The target is the SMC-Scp complex subunit ScpB.

Target sequence: MEKQQLRNIIEGALLAYGQPLSIEKLHSLFVLESTETYAGGKVQIEKKEIIEALEELQLACEGCGYELKEVASGWRFQVREEIAPWVNKLWEEKPQRYSRALMETLAIIAYRQPITRGDIEEIRGVAVSSTIIRTLSEREWIRVIGQRDVPGRPSLYATTKPFLDYFNLQSLDELPSLKELTDIESLTPELELEAVTSEQSEGGQVASSEVDAEIYTEGSNDENITGEGTG

Starting binder sequence: MKEKLEKLAKKVMKFVKEEAKKSGDEEFEEYFEELIEELLELVNSSGDSISESTSELIKLTLIFIILEVKFFFNNARIV

Predicted complex (target, then binder):
């Protein structure tokens, strides 16, 4: 099979499938049925050739409004982060709102897994509602991976590949270290640049860049950058 | 320590506001701002110093707010 045809088949699969595709899943497209093999031989594509095609497709997306990204469950096309705010206006459905308690619980599981509900409660200092655990489980962001060998045999929770896919991660190793705030700031360039510029934050507010934002009446519209009206 | 956490939370708040301007989604801007305001109250209620465990909770939650804002405001569906 020629490289261009291989790349085109993979591109079409990524476009049509609507979910991340693993190397294994893509490879399965080229496996011949043993009982219906044509007389001319077999068509066999090595996984290395698929990886090369994916890398070529990824490079071909440079400068486009979309990109090819590898997440925990495989490869997918997705809209680039800087373009997504415009594209997302096409959808009317609203994401579900999550409480601070749910976000804290999810984060503790991600960093301290495998972990029991009781251990989560000790870290939080308050009870963890069964509703939070149910919500995280129904979204398939956490699952039970075993029980702890102590009285009561409480379930051990861990995060899942769907959790990683949702947060655009290949693995848990991509989560920042808690030891350094700069690791946390590296999640987005805006936070890194802010660390440098915020050290000189006296005087006038940032006027021109915040004009539209001041229609927003939130009292913390920290217009210390501009002559903002703050509540 | 406390001051650094407060600065980080305020930076995340500014990040949320800027990303929300791009999308125009005021409801989700308020959602994340409310979460961050709760964290700022926790920082401010800790007196002169914050325990290590409280500091970790704040950092963990801020990380996931950043990640969710990036997904919510910036991640679009693919066919």
């Amino acid at each position: 099979m020629e490289k261009q045809q291989l790349r085109n088949i993979i591109e079409g699969a990524l476009l049509a499938y609507g979910q991340p595709l693993s190397i294994e899943k893509l490879h399965s497209l080229f496996v011949l049925e043993s009982t219906e093999t044509y007389a001319g031989g077999k068509v066999q594509i090595e996984k290395k050739e698929i990886i090369e095609a994916l890398e070529e497709l990824q490079l071909a997306c440079e400068g486009c409004g979309y990109e090819l990204k590898e997440v925990a469950s495989g490869w997918r096309f997705q809209v680039r982060e800087e373009i997504a705010p415009w594209v997302n206006k096409l959808w009317e459905e609203k994401p579900q709102r999550y409480s601070r308690a749910l976000m804290e619980t999810l984060a503790i599981i991600a960093y301290r897994q495998p972990i029991t509900r009781g251990d989560i409660e000790e870290i939080r200092g308050v009870a963890v509602s069964s509703t939070i655990i149910r919500t995280l489980s129904e979204r398939e962001w956490i699952r039970v991976i075993g029980q702890r060998d102590v009285p009561g045999r409480p379930s051990l929770y861990a995060t899942t590949k769907p959790f990683l896919d949702y947060f655009n991660l290949q693995s848990l190793d991509e989560l920042p270290s808690l030891k350094e705030l700069t690791d946390i700031e590296s999640l987005t360039p805006e936070l890194e640049l802010e660390a440098v510029t915020s050290e000189q934050s006296e005087g006038g507010q940032v006027a021109s860049s915040e004009v539209d934002a001041e229609i927003y009446t939130e009292g913390s519209n920290d217009e210390n950058i501009t002559g903002e009206g703050t509540g | 320590m406390k001051e650094k956490l407060e600065k980080l939370a305020k930076k995340v708040m500014k990040f949320v506001k800027e990303e929300a301007k791009k999308s125009g989604d005021e409801e989700f801007e308020e959602y994340f701002e409310e979460l961050i305001e709760e964290l700022l109250e926790l920082v401010n209620s800790s007196g002169d110093s914050i325990s290590e465990s409280t500091s970790e909770l704040i950092k963990l939650t801020l990380i996931f707010i950043i990640l969710e804002v990036k997904f919510f405001f910036n991640n679009a569906r693919i066919v």

Every structure and outcome described here came from computation, and no binding was measured.

The first candidate carried the swap A76P in the binder's C-terminal tail, where alanine rested against target V79. It ranked level with the starting design, which remained the reference, the best design so far. The binder shifted, and proline met target R76 and Q78 while binder R77 took up the contact with V79. The tail seemed to have traded one arrangement for a comparable one.

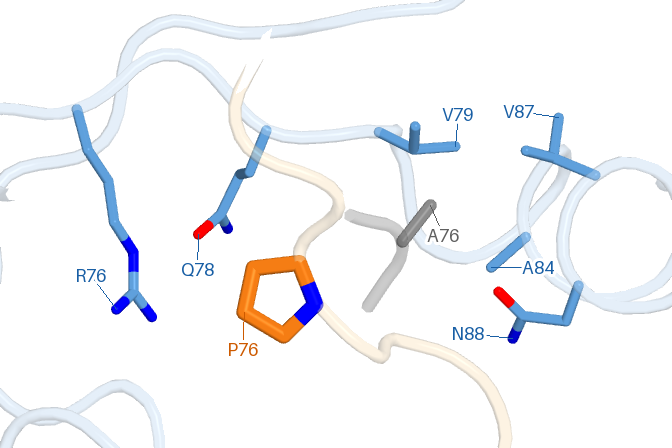
A76P is shown near target R76, Q78 and V79, with the old side chain in gray, the new one in orange and target residues in blue. Throughout, dashed lines are the polar contacts of just the one model drawn; the text goes by what most predictions agree on, which may be fewer bonds.

The next swap, I63L, lay in the binder's third helix, where isoleucine touched target P176 and I184. The result was a large predicted gain, and this candidate became the reference. In a shifted pose, leucine kept P176, left I184 and reached target Y111, S177 and L181. The two side chains are equal in size, but leucine branches farther from the backbone and is more at home in a helix. Its shape probably let the helix settle better against this largely nonpolar patch.

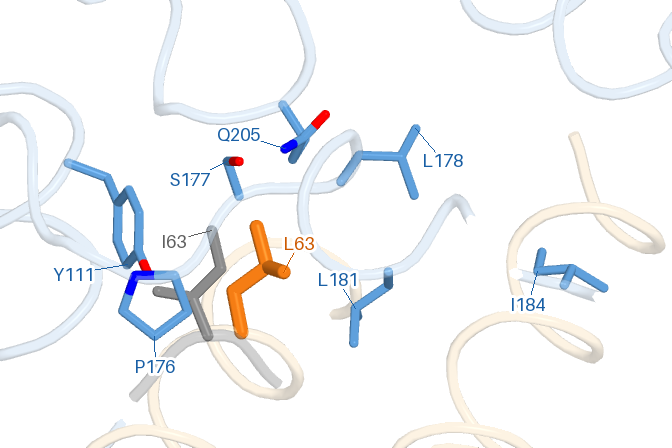
I63L is shown among target Y111, P176, S177, L181 and I184.

With L63 in place, N74H changed the end of the third helix, where asparagine lay against target E81. Predicted binding was essentially unchanged, and the swap was dropped. Histidine kept that contact and formed hydrogen bonds to target E67, Q78, E81 and N168. Such bonds may do little more than replace those the same groups would make with water.

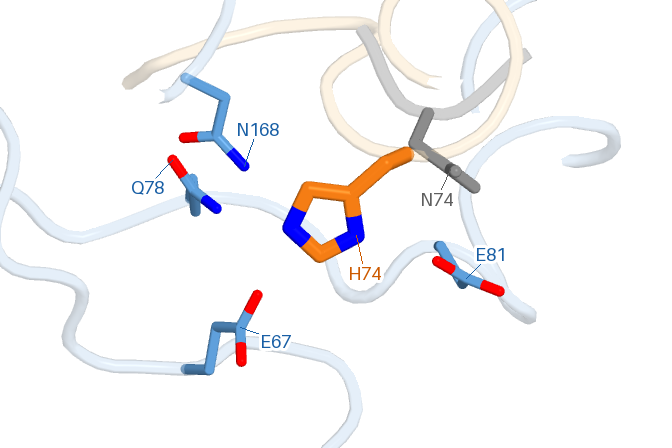
N74H is shown with target E67, Q78, E81 and N168, the old binder laid onto the new pose.

In the binder's second helix, E27A removed a glutamate that formed a salt bridge with target R97. The candidate ranked about the same as the reference and was set aside. Alanine could not pair with the charge, although its backbone made a hydrogen bond to R97. The salt bridge was apparently dispensable.

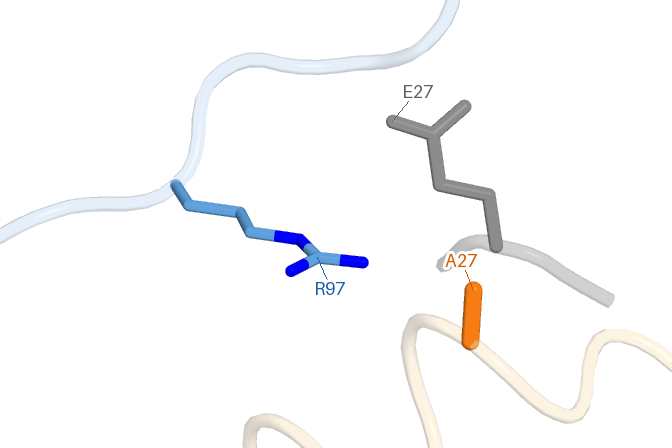
E27A is shown beside target R97.

One position along, F28M replaced a binder phenylalanine that leaned on target R97. There was no clear predicted gain or loss, so phenylalanine stayed. The pose moved and methionine only grazed R97, suggesting that the ring's contact with it contributed little.

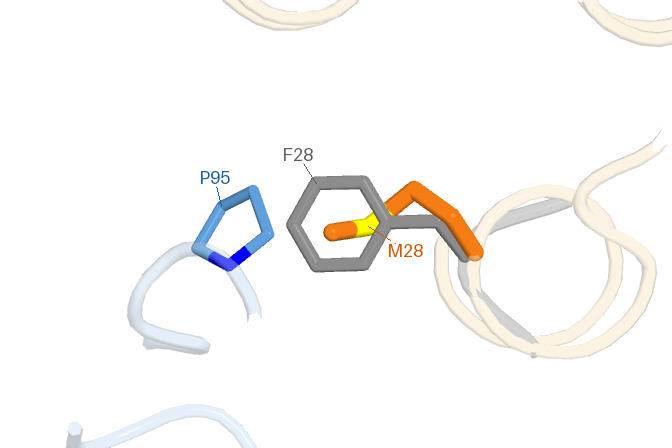
F28M is shown near target P95, with the old binder laid onto the new pose.

Y31F took the hydroxyl from a second-helix tyrosine that touched target R97 and M103 and made a hydrogen bond to the backbone of target Y98. This candidate was predicted to bind about as tightly as the reference and was not kept. Phenylalanine preserved the contacts with R97 and M103 but lost the hydrogen bond, which therefore seemed unnecessary.

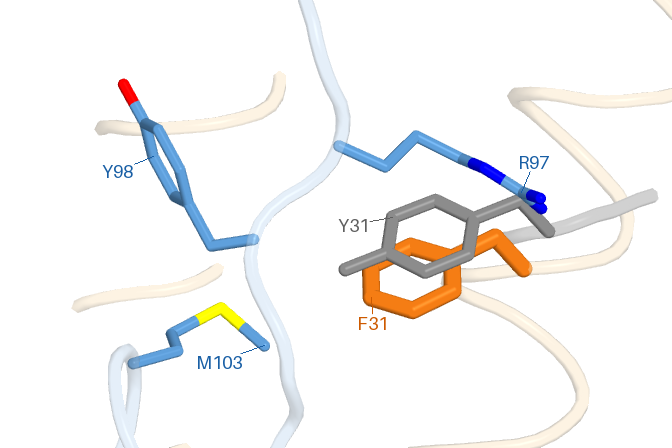
Y31F is shown with target R97, Y98 and M103.

Back in the binder's tail, R77G removed an arginine that only brushed target Q78 and V79. The ranking held steady, and the reference stood. Glycine made faint contact with target N88 and W91 in a shifted pose. A side chain so loosely engaged probably had little to lose.

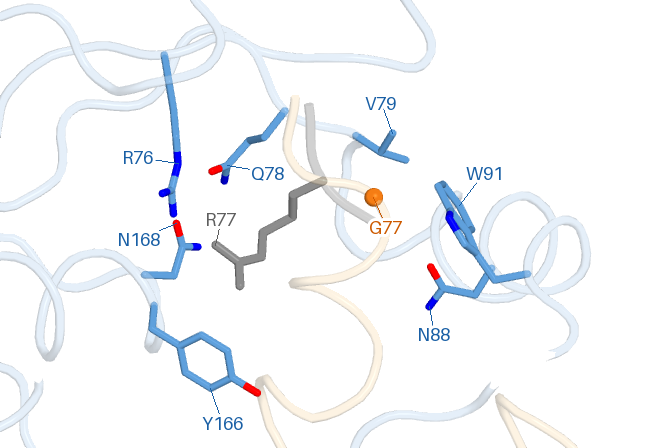
R77G is shown near target Q78, V79, N88 and W91.

R77Q exchanged the same lightly engaged arginine for an uncharged polar residue. It was expected to be neither a stronger nor a weaker binder and was also left behind. Glutamine formed a hydrogen bond to target R76. Since arginine, glycine and glutamine fared alike, the position appeared to care little about size or charge.

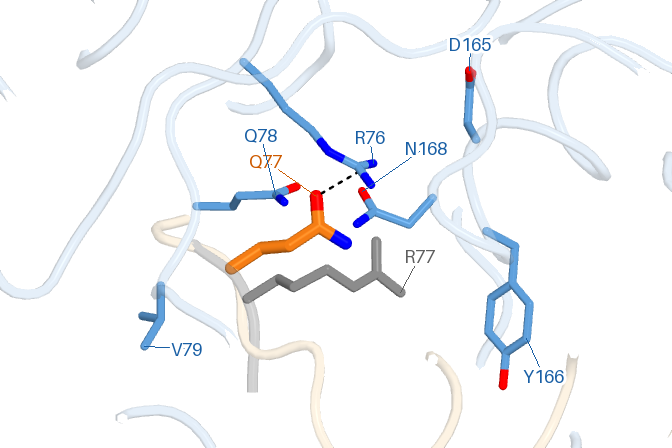
R77Q is shown near target R76, Q78 and V79.

N75H altered another tail residue, an asparagine at the fringe of target N88. The prediction was effectively a tie, leaving the reference in place. Histidine settled against target P95, but the binder shifted and its Y31 lost touch with target M103. The gains and losses may have offset one another.

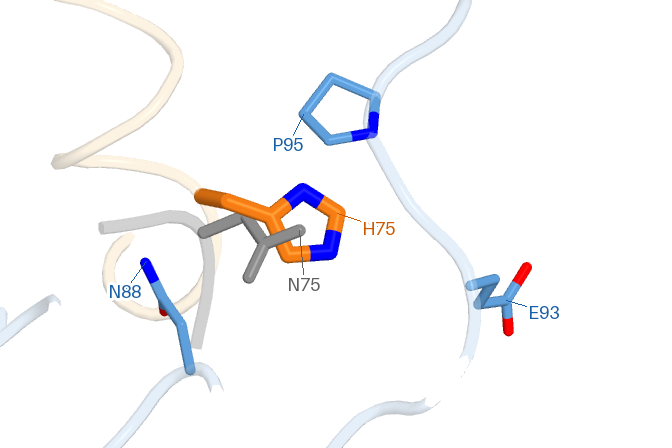
N75H is shown with target N88, E93 and P95.

In the binder's first helix, K7R replaced a lysine that had no consistent contact with the target. The candidate ranked alongside the reference and was not adopted. Arginine lay against target E185 and formed a salt bridge with it. Ion pairs at the edge of an interface often yield little, because water competes for both partners, and that may have applied here.

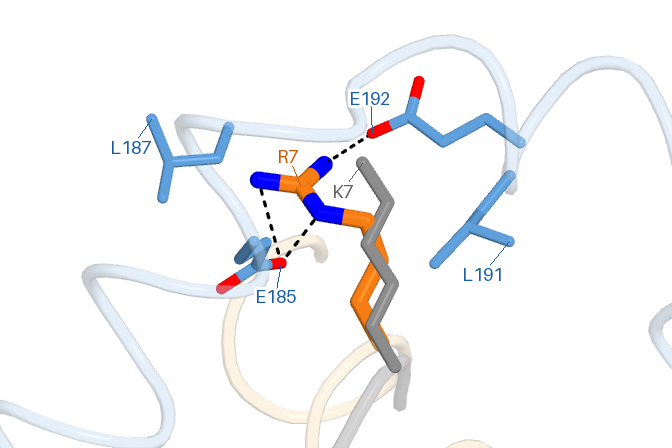
K7R is shown near target E185 and L187.

S23Y put a large aromatic residue in the first helix, where serine had skimmed target P85. Predicted affinity hardly moved, and serine was retained. Tyrosine made fuller contact with P85, while binder F28 came away from target R97 as the pose shifted. The added surface was perhaps too peripheral to matter.

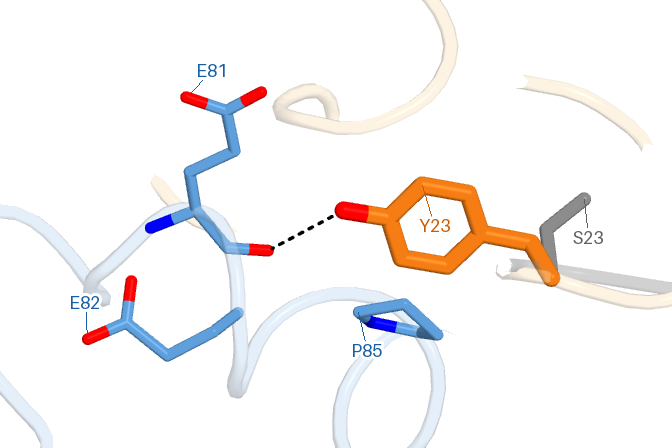
S23Y is shown near target E81, E82 and P85, with the old binder laid onto the new pose.

L67F enlarged a third-helix leucine that nestled against target F167, L169 and P176. This candidate was predicted to bind far more weakly and was rejected. Phenylalanine kept those partners and added target L175, but the binder moved and its neighboring I66 lost contact with P176. The rigid ring was probably too bulky for a site that leucine already filled, so reaching another residue did not amount to a better fit.

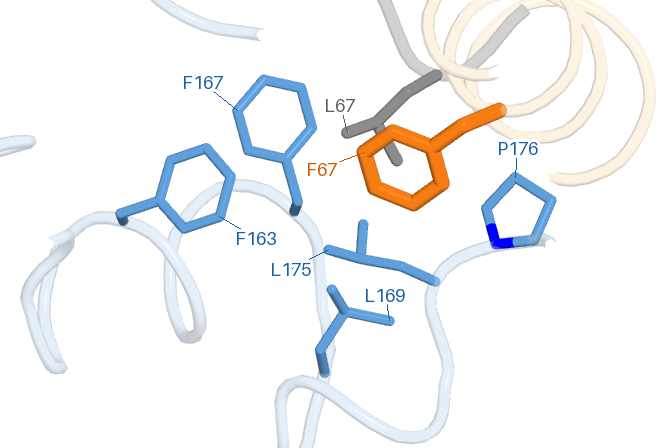
L67F is shown among target F163, F167, L169, L175 and P176.

E19K reversed the charge of a first-helix glutamate that sat close to the likewise negative target E81. The candidate ranked no higher or lower to any clear degree, and the reference was unchanged. Lysine removed the pairing of like charges but found no lasting partner. Any repulsion had presumably been mild.

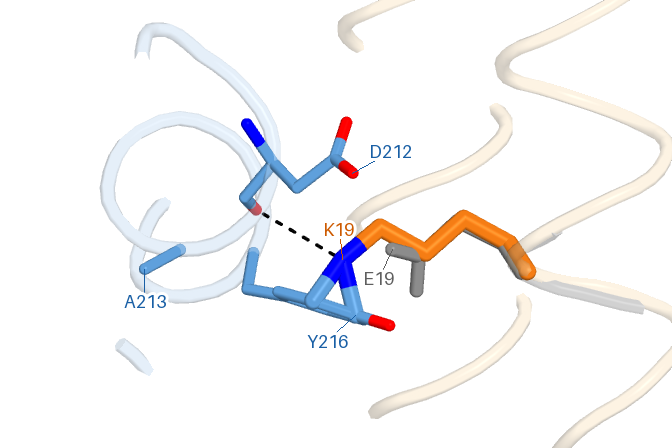
E19K is shown with target D212, A213 and Y216, the old binder laid onto the new pose.

A76P was then tried on the reference containing L63, in which the binder's alanine lightly touched target V79 and A84. As before, predicted binding stayed about the same and the swap was not kept. Proline met target Q78, and binder R77 formed a backbone-to-backbone hydrogen bond with V79. On both backgrounds the tail seemed able to rearrange at little cost or benefit.

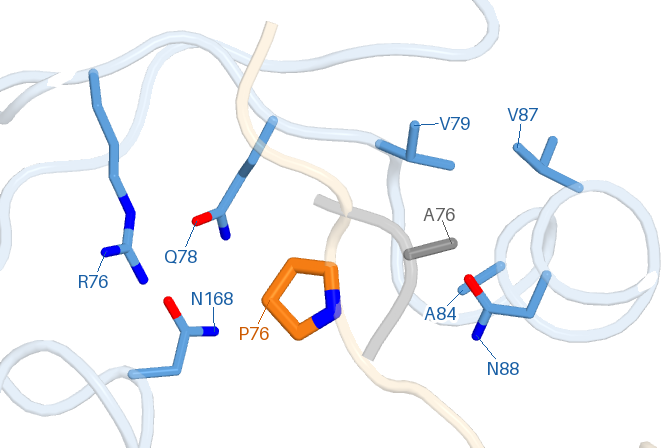
A76P is shown on the L63 background near target Q78, V79 and A84.

F73S shrank a phenylalanine near the end of the third helix that made only glancing contact with target A84 and N88. The candidate was expected to bind much like the reference and was passed over. Serine had no stable contact with the target. Despite its size, the ring had apparently done little for the interface.

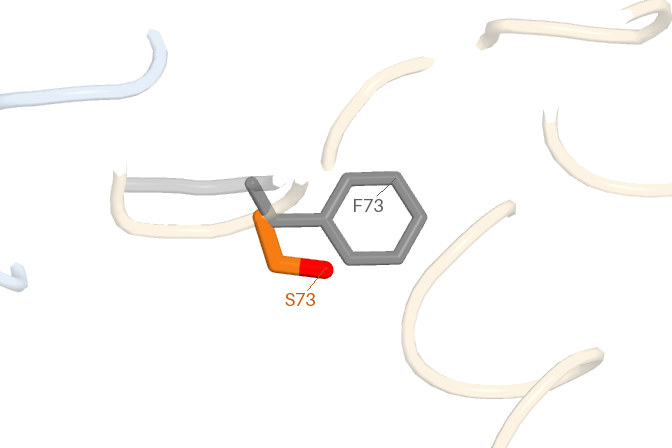
F73S is shown with no target residue close enough to be drawn.

V12W introduced the largest side chain into the first helix, where valine just reached target L181. A large predicted loss followed, and valine stayed. Tryptophan contacted target L187 and T188, but the pose changed as far away as the second helix. There, binder F28 lost target R97 and binder Y31 exchanged target M103 for Y98. The bulky ring may have disturbed the binder's own packing or its seating on the target. Similar shifts had been harmless in other candidates, however, so the contacts alone did not explain the loss.

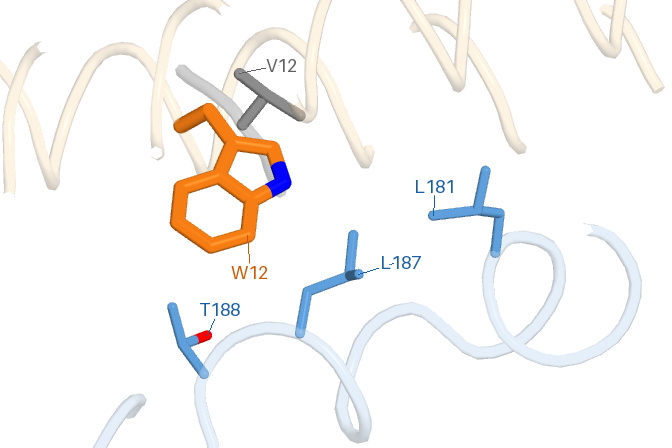
V12W is shown with target L181, L187 and T188.

I66M changed a third-helix isoleucine that rested on target P176 and L181. It ranked roughly even with the reference and was not carried forward. Methionine held both contacts, suggesting that a flexible nonpolar side chain of similar size could do the same job.

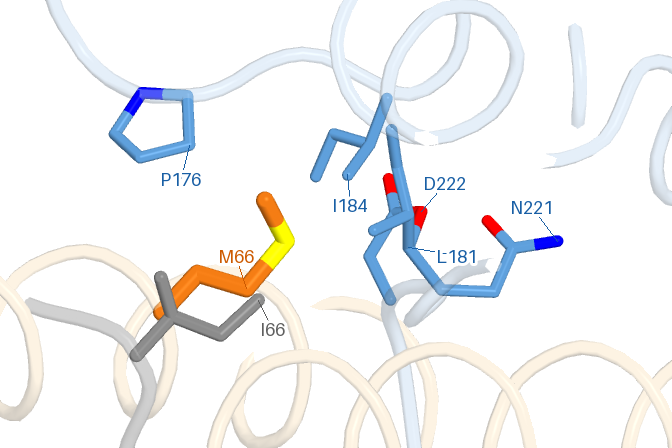
I66M is shown near target P176, L181 and I184.

E68V replaced a third-helix glutamate that lay against the aromatic target residues Y98 and F167. This candidate was predicted to bind more tightly and became the reference. Valine kept Y98 and exchanged F167 for target M103. As the binder shifted, its F28 reached target K94 and its F72 reached target Q96. Glutamate had also touched M103 in several candidates that ranked no higher, so that contact alone was an unlikely cause. More probably, valine avoided the cost of taking a charge out of water and placing it among nonpolar side chains.

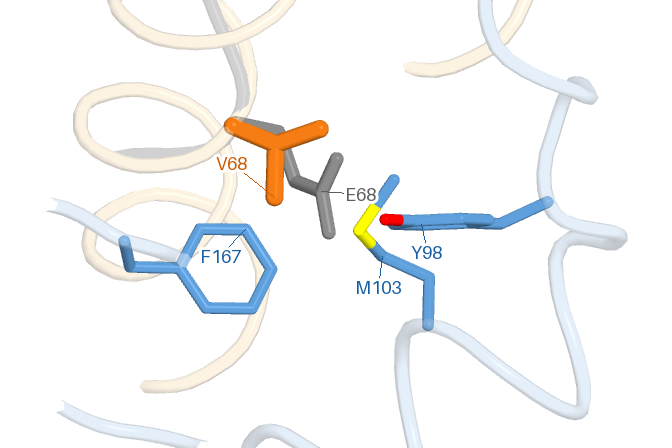
E68V is shown with target Y98, M103 and F167.

The best design overall was I63L/E68V, which ranked far higher than the starting design and had a confidently predicted interface.

Final binder sequence: MKEKLEKLAKKVMKFVKEEAKKSGDEEFEEYFEELIEELLELVNSSGDSISESTSELIKLTLLFIILVVKFFFNNARIV

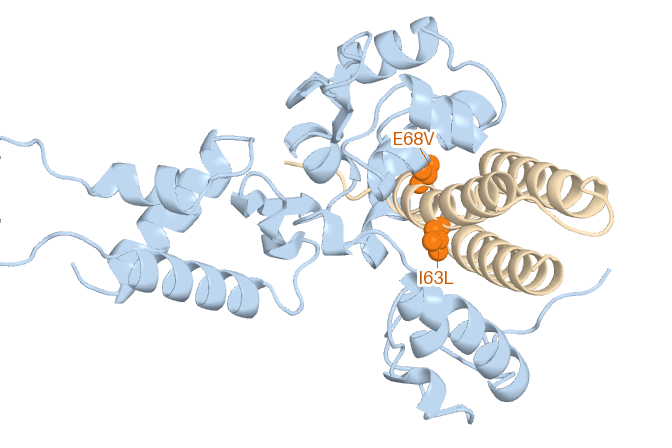
The final complex is shown with the target in pale blue, the binder in pale orange and the side chains changed by I63L/E68V as orange spheres.

The predictions favored a binder whose third helix presented a closely fitted nonpolar face to ScpB. They preferred leucine to isoleucine at binder position 63, which ended up against target Y111, S177 and L178. At 68, beside target Y98 and M103, they preferred a small nonpolar valine to glutamate. Position 67 was best left as leucine against target F167, L169 and P176, while 66 accepted isoleucine or methionine.

Other binder residues completed this face. L60 met target I108, Y111 and R112, and F64 lay among target M103, L106, A107, Y111 and F163. F71 touched target Y166 and F167, and F72 followed the target loop from P95 to Y98. Around them, binder E38 and E56 formed salt bridges with target R100 and R112, respectively. None of these binder residues was varied, so their importance rested on modelled contacts alone.

The predictions argued against a bulky aromatic residue at binder position 12 or 67, and against keeping the negative charge at 68. They were largely indifferent to the swaps tried in the second helix and the tail, and to added hydrogen bonds or salt bridges at the rim. What they rewarded was the shape and nonpolar character of side chains at the center of the interface.